# Designing a Minibinder for a Naegleria MORN Repeat Protein

The target was a MORN repeat protein from Naegleria.

Target sequence: MSTANAKDKKTKPAGGKKEISDEERSGKCLFYFNDDITYDGEWILNEETMQKQKHGFGIYKDGTNTYEGNFENDIINGKGKMTWANGAQYEGDFVKGQMEGIGVYIWPNKTQKYEGTFVNNKMHGKGRYTSEDGKVWKGYFYDGKGENLERELM

Starting binder sequence: MKKDYIKFSITKAYKGGKKVYRYTVEAKRSNGDELQILVKDSSKKLSKKEAKREFKKAYKLAKLFLKGKSLEEKKEVLR

The predicted pose of the binder on its target:
């Protein structure tokens, strides 16, 4: 049923392994990269490089945008909320740093929104668009553009 | 009883597959709150004089952090 592989314990990074406590493998910290760029959140040690990486929940600010949500090995991945400098917002799924999956995008005017599927940072697939006048249109989107949308009746 | 501290570090790191020297300042309050400042990544090891200049601003920020000031207040002080 189980197979033991003697190679499962693989070689350590060059320079050998130092004793690493649990406190040194993960934690929560405010990282200050410069006046504009900070990360306040969970981190994990990459034991091959001996570098701390964003991993888990955190808030990342780059001087113009704010992301609050999940990271996986320094990459935005999982559930999160992005707020752009112009006031636009996205809340939903991220995969490898891109809006991908189910989410809600709200335009800067706060009246227009799209609720639905995203692929590669674009509206793609089934979704609902709310225009500035509050009318709701549903249907399929491709590469950020709606096709043959139907007006949703109140 | 744990004490506040500030720690200066130079470590080897990799950035885009290339080796760099990473200069950091760590500040830790007795309650466990931690600040880490990435001062600089450099392809060459800085001289003592250059490193001292690079650490100067971060040391001021670390001291302010130990006094409990918010990050926003610290940014304004350093301007």
């Amino acid at each position: 049923m189980s197979t033991a592989n003697a190679k499962d314990k693989k070689t350590k990074p060059a320079g050998g392994k130092k004793e690493i406590s649990d406190e040194e493998r993960s934690g929560k910290c405010l990282f200050y990269f410069n006046d504009d760029i900070t990360y306040d959140g969970e981190w994990i040690l990459n034991e091959e490089t001996m570098q701390k990486q964003k991993h888990g929940f955190g808030i990342y600010k780059d001087g113009t945008n704010t992301y609050e949500g999940n990271f996986e090995n320094d990459i935005i991945n999982g559930k999160g909320k992005m707020t752009w400098a112009n006031g636009a917002q996205y809340e939903g799924d991220f995969v490898k740093g891109q809006m991908e999956g189910i989410g809600v995008y709200i335009w800067p005017n706060k009246t227009q929104k799209y609720e639905g599927t995203f692929v590669n940072n674009k509206m793609h697939g089934k979704g609902r668009y709310t225009s500035e006048d509050g009318k709701v249109w549903k249907g399929y989107f491709y590469d950020g553009k709606g096709e043959n949308l139907e007006r949703e009746l109140m | 009883m744990k004490k506040d501290y500030i720690k200066f570090s130079i470590t080897k790191a990799y950035k885009g597959g290339k080796k760099v020297y990473r200069y950091t300042v760590e500040a830790k309050r007795s309650n466990g709150d931690e600040l880490q400042i990435l001062v600089k990544d450099s392809s060459k090891k800085l001289s003592k004089k250059e490193a001292k200049r690079e650490f100067k601003k971060a040391y001021k920020l670390a001291k302010l952090f130990l006094k409990g000031k918010s990050l926003e207040e610290k940014k304004e002080v350093l301007r």

Nothing was measured experimentally; all structures and binding effects were computational predictions.

## The binder's strands and first helix

The first variant, E34D/I37Y, altered binder strand 3, where Glu34 touched target Cys29 and formed a backbone hydrogen bond with target Leu30, while Ile37 lay against target Tyr32. When these replacements entered the starting design, the initial reference, predicted binding weakened. No reliable complex emerged, leaving the cause uncertain.

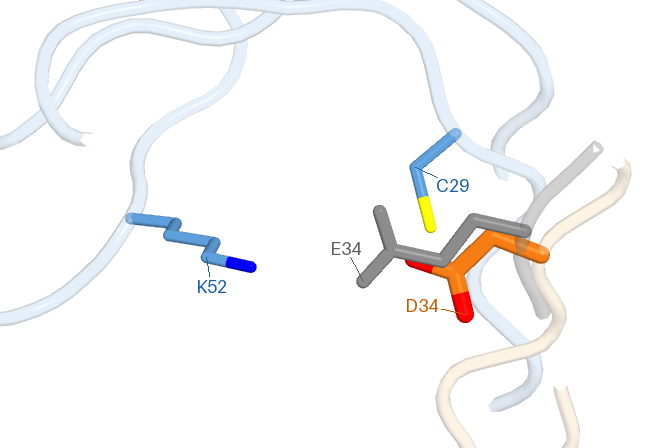
E34D near target Cys29 and Lys52, with the old side chain gray, the new one orange and target residues blue. Each close-up shows one of several predicted models, with close polar atoms joined by dashes; the description keeps to bonds found in a majority of the models.

E34M/I37V changed the same residues, beside target Cys29, Leu30 and Tyr32. Computed binding came out stronger, and this variant became the reference. Both positions kept their contacts in a shifted pose, although binder Gln36 left target Cys29. Methionine may have suited the nonpolar cysteine better than glutamate did, but neither replacement was tested alone.

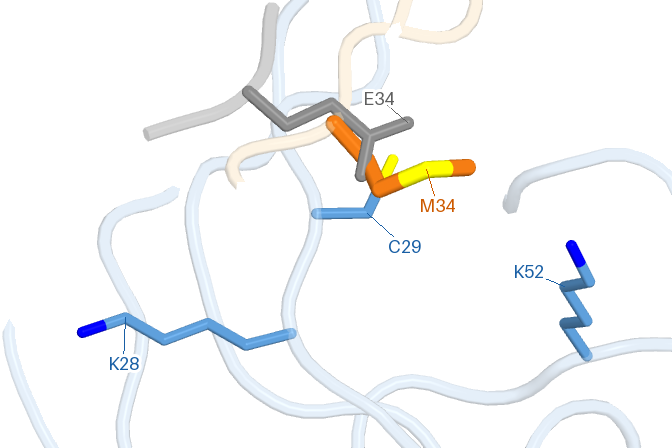
E34M beside target Lys28, Cys29 and Lys52.

Y5E/R22M replaced Tyr5 in strand 1, which grazed target Lys10, and Arg22 in strand 2, which had no stable partner. Versus the reference, this variant was predicted to be much the weaker binder. It could not be placed reliably, a result the sparse original contacts did not explain.

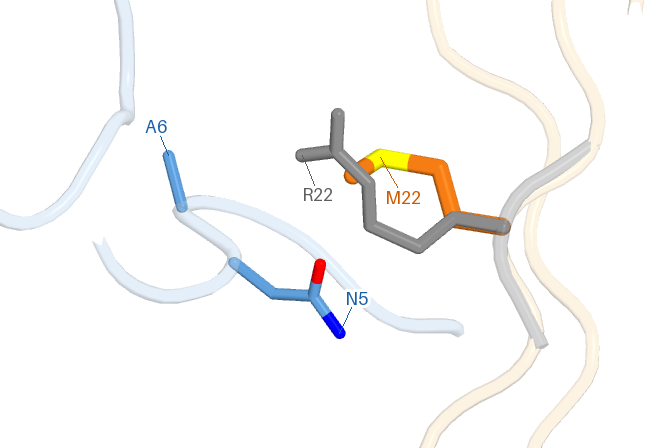
R22M overlaid on the earlier pose, near target Asn5 and Ala6.

Q36T/L38R returned to strand 3. Gln36 paired with the backbone of target Leu30 and Tyr32 and touched Phe31; binder Leu38 paired with target Tyr32 and touched Phe33. Predicted affinity decreased sharply, and no dependable pose remained. A shorter side chain at 36, a charged one at 38, or both may have fitted this aromatic surface poorly.

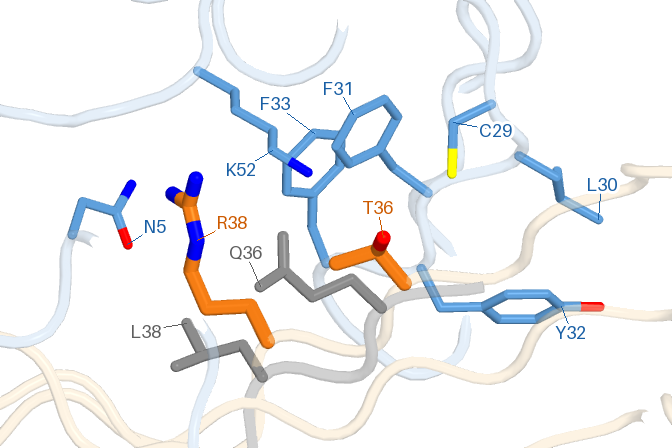
Q36T/L38R along target Leu30, Phe31, Tyr32 and Phe33.

F65P replaced a helix 1 residue that rested on target Leu30. When it was introduced, modelled binding weakened greatly, with no credible complex. Proline removed the aromatic ring and, lacking a backbone amide hydrogen, probably also disturbed the helix.

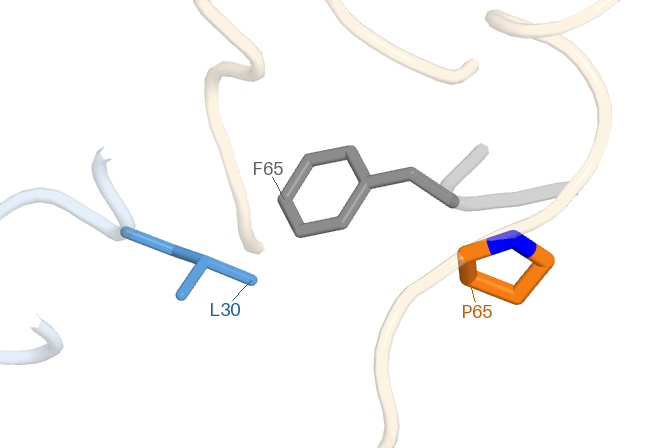
F65P overlaid on the earlier pose, beside target Leu30.

## Strand 1 and the helical contacts

K12I/A13V changed two strand 1 residues that lacked persistent target contacts. With this pair, predicted binding came out stronger, giving a new reference. The pose shifted: Val13 nestled against target Met50 and Gln51, Ile12 grazed Met50, and binder Tyr14 gained packing and a backbone hydrogen bond with target Thr49. Both new side chains were nonpolar and β-branched, so together they may have steadied the strand while adding contact surface.

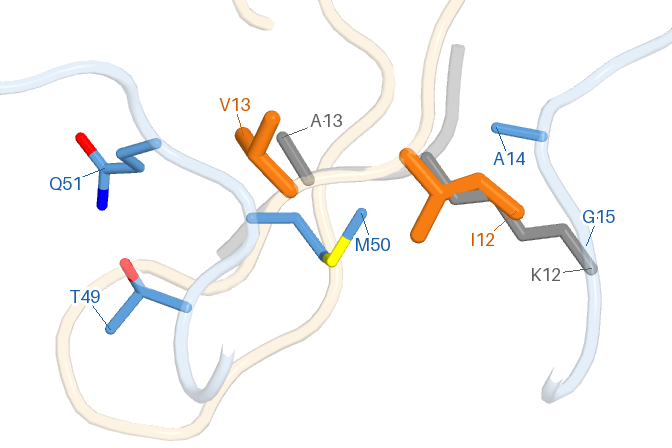
K12I/A13V near target Thr49, Met50 and Gln51, with the old binder overlaid on the new pose.

K7E/Y14H altered the same strand. Lys7 had no steady partner, whereas Tyr14 touched target Thr49 and hydrogen-bonded through its backbone to Thr49 and Gln51. Versus the reference, the variant was expected to bind far more weakly. His14 lost those contacts and Glu7 only brushed target Lys9. New links from binder Arg22 to target Gln51 and binder Glu26 to target Lys52 apparently did not compensate.

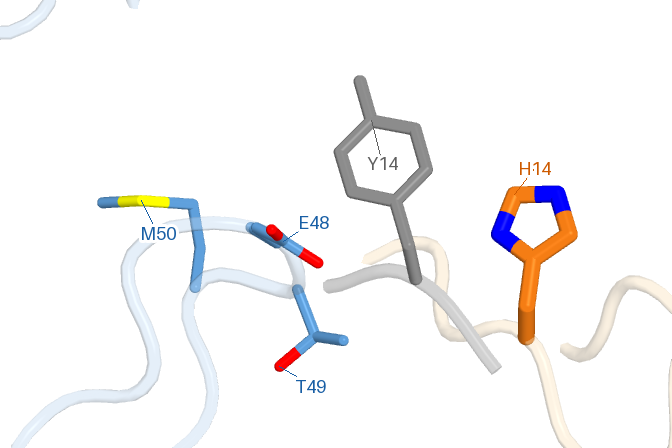
Y14H near target Glu48, Thr49 and Met50.

M34W/K75N replaced Met34, on target Cys29 and Leu30, and Lys75 in helix 2, which lay against target Asp35 and hydrogen-bonded to its backbone. Computed affinity decreased steeply, and the binder had no reliable placement. Tryptophan may have been too bulky, or asparagine too short to reach.

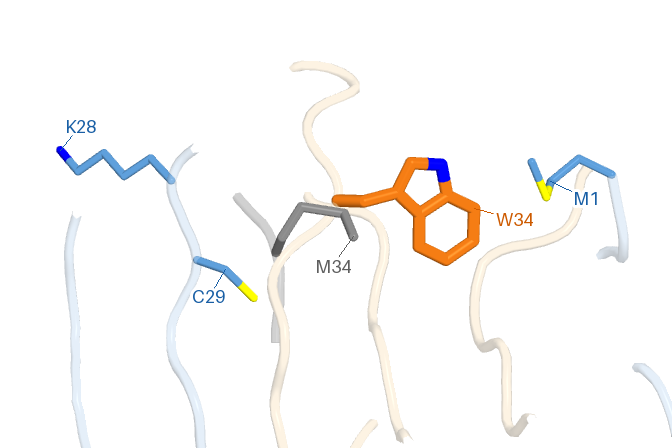
M34W overlaid on the earlier pose, near target Met1, Lys28 and Cys29.

K75R changed only that helix 2 contact with target Asp35. When it was introduced, predicted binding was essentially unchanged, and the reference stood. Arg75 kept the hydrogen bond but not the packing, while binder Leu71 gained contact with target Leu30. Either long, positive side chain seemed adequate beside this acidic loop.

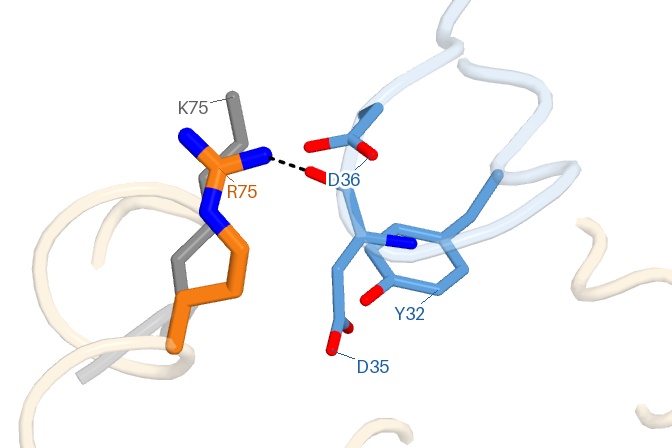
K75R beside target Tyr32, Asp35 and Asp36.

Y14Q singled out the strand 1 tyrosine that engaged target Thr49 and Gln51. With glutamine, modelled binding came out weaker than for the reference. The pose moved and Gln14 held no lasting contact, suggesting that side-chain packing had helped to position the backbone for hydrogen bonding.

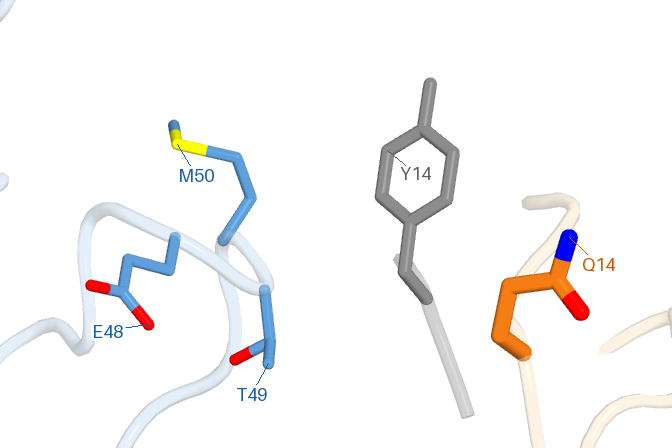
Y14Q near target Glu48, Thr49 and Met50.

T11P/L78M replaced Thr11 in strand 1, which had no stable contact, and Leu78 in helix 2, which skimmed target Tyr32. The variant was predicted to be an equally good binder and was not retained. Neither new residue engaged the target steadily. Binder Gln36 and Phe65 gained packing on target Cys29 and Leu30, respectively, perhaps offsetting the polar bonds that binder Lys57 and Lys75 lost with target Asp35.

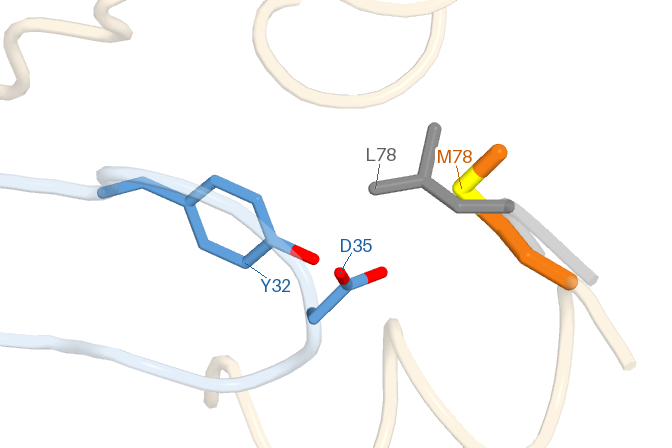
L78M near target Tyr32 and Asp35.

K52L/L61Y altered helix 1, where binder Lys52 had no regular partner and Leu61 pressed against target Tyr32. Predicted affinity decreased. Tyr61 only grazed target Tyr32 and Asp35, and the salt bridge from binder Lys57 to Asp35 disappeared. The larger, more polar ring may have displaced the helix, though its effect was not isolated.

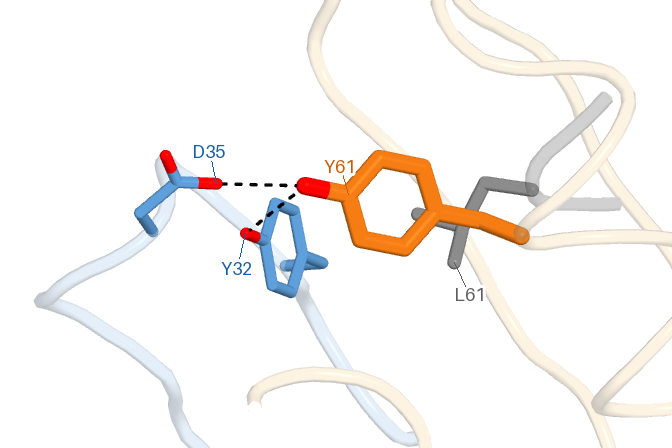
L61Y beside target Tyr32 and Asp35.

## Strand 3 and its neighbors

Q36E replaced the glutamine that paired with target Leu30 and Tyr32, touched Phe31 and hydrogen-bonded to target Lys52. When it was introduced, predicted binding improved, and the variant became the reference. Glu36 preserved the pairing and packing while forming a salt bridge with that lysine. The likely advantage was a complementary charge with almost no change in shape.

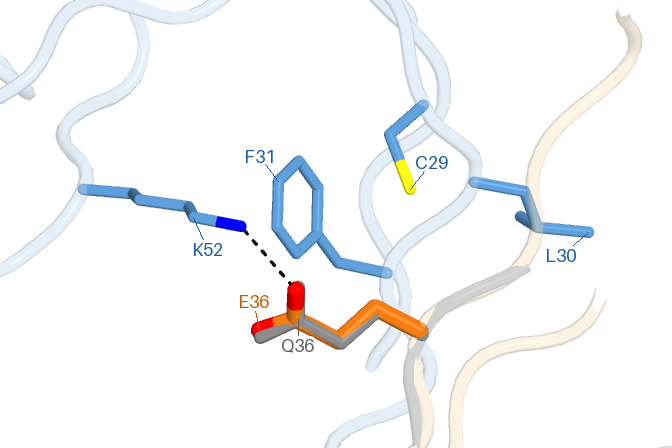
Q36E among target Cys29, Leu30, Phe31 and Lys52.

V37A trimmed the neighboring side chain, which rested on target Tyr32. With alanine, computed binding came out weaker than for the reference. The contact survived, but a lone methyl group probably covered less of the aromatic ring.

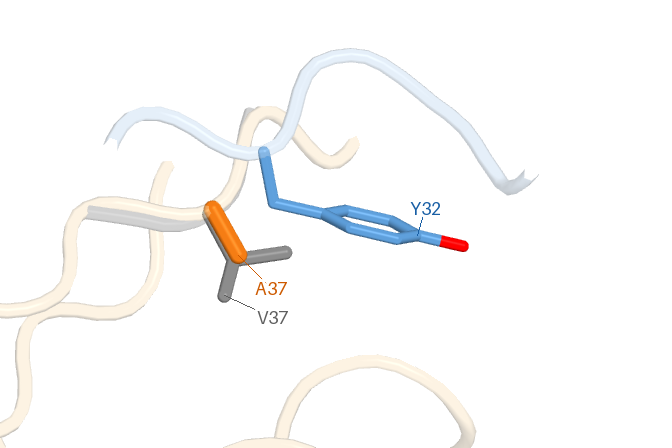
V37A against target Tyr32.

E36M/L61F replaced the glutamate bridging to target Lys52 and the leucine on target Tyr32. Versus the reference, this was predicted to be a far weaker binder. Both new residues touched Tyr32, and binder Val37 now paired with target Leu30, suggesting that the strand had slipped out of register. Position 36 lost its salt bridge and backbone bonds, while binder Val13 and Tyr14 left target Met50 and Thr49, respectively.

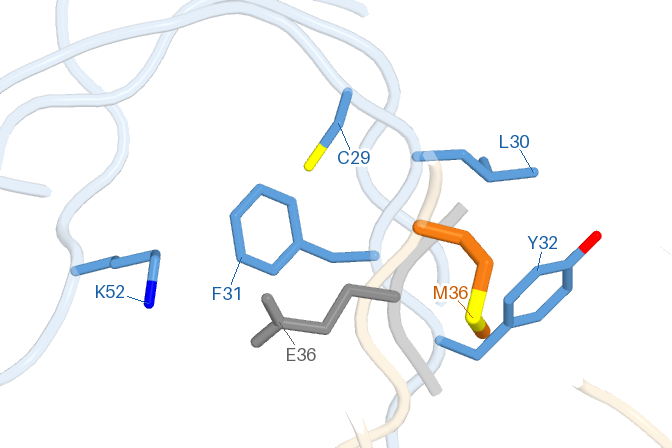
E36M near target Leu30, Phe31, Tyr32 and Lys52.

Y14F/E36K changed Tyr14, then contacting target Thr49, Met50 and Gln51, together with Glu36, the partner of target Lys52. Modelled affinity decreased greatly, leaving no trustworthy pose. Repulsion between the lysines was a plausible cause, although losing the tyrosine hydroxyl could have contributed.

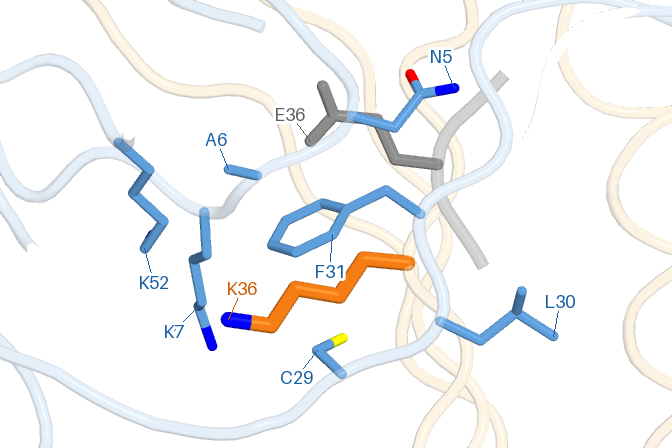
E36K near target Cys29, Leu30, Phe31 and Lys52.

K2F/Y14K replaced Lys2, a loop residue without steady contacts, and the same tyrosine on target Thr49, Met50 and Gln51. When the pair was introduced, predicted binding weakened. Phe2 found no partner; Lys14 kept the backbone bonds and Thr49 contact but lost Met50. A flexible chain may have covered that methionine less well than a ring.

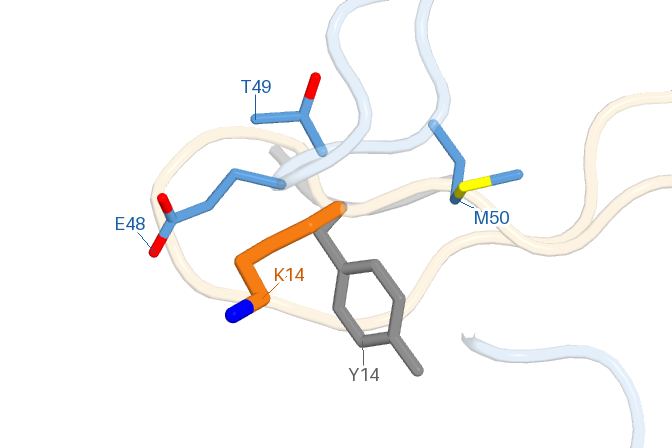
Y14K near target Glu48, Thr49 and Met50.

R22Y/L35R changed Arg22 in strand 2, lightly touching target Gln51, and Leu35 in strand 3, seated on target Leu30. Expected affinity decreased sharply, and no convincing complex formed. Placing a charge against leucine was probably costly, but the two effects were not separated.

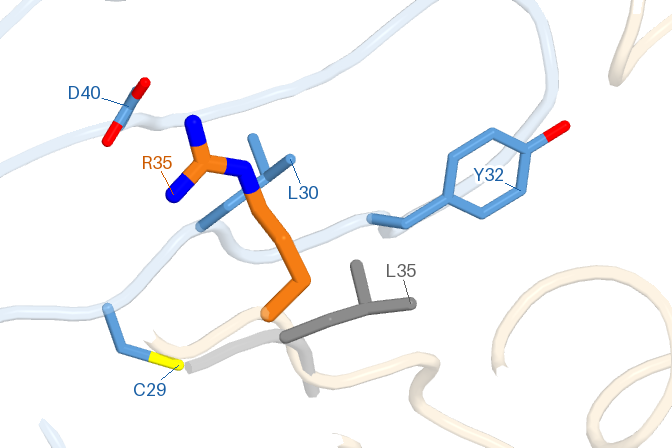
L35R overlaid on the earlier pose, near target Cys29, Leu30, Tyr32 and Asp40.

## The whole interface

The best design carried K12I/A13V/E34M/Q36E/I37V. It had a confidently modelled interface and was predicted to bind far better than the starting design.

Final binder sequence: MKKDYIKFSITIVYKGGKKVYRYTVEAKRSNGDMLEVLVKDSSKKLSKKEAKREFKKAYKLAKLFLKGKSLEEKKEVLR

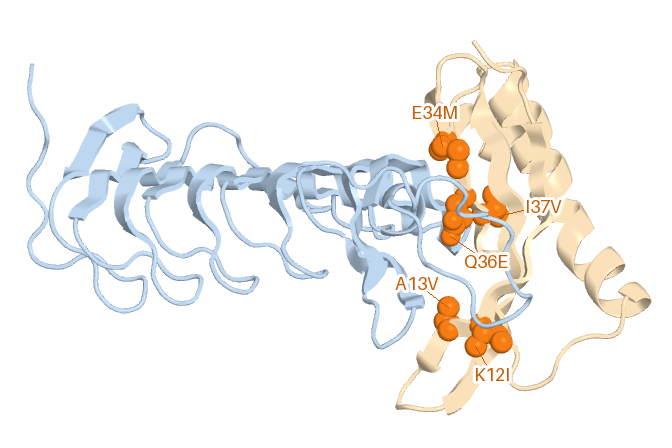
The final complex, with the target pale blue, the binder pale orange and side chains differing from the start as orange spheres.

The predictions favored a binder whose residues 34 to 38 paired with the target strand from Cys29 to Phe33. Glutamate at 36 complemented target Lys52, surrounded by nonpolar binder residues Met34, Leu35, Val37 and Leu38. A second patch favored β-branched residues at 12 and 13, tested only together, and tyrosine at 14 against target Thr49 to Gln51. From the helices, hydrophobic Leu61, Phe65 and Leu71 covered target Leu30, Tyr32 and Thr38, while binder Lys57 and either lysine or arginine at 75 met target Asp35.

The predictions argued directly against proline at 65, alanine at 37 and glutamine at 14. Paired replacements also cautioned, less conclusively, against positive charges at 35, 36 or 38, loss of the acid at 36, and bulky rings at 34, 37 or 61.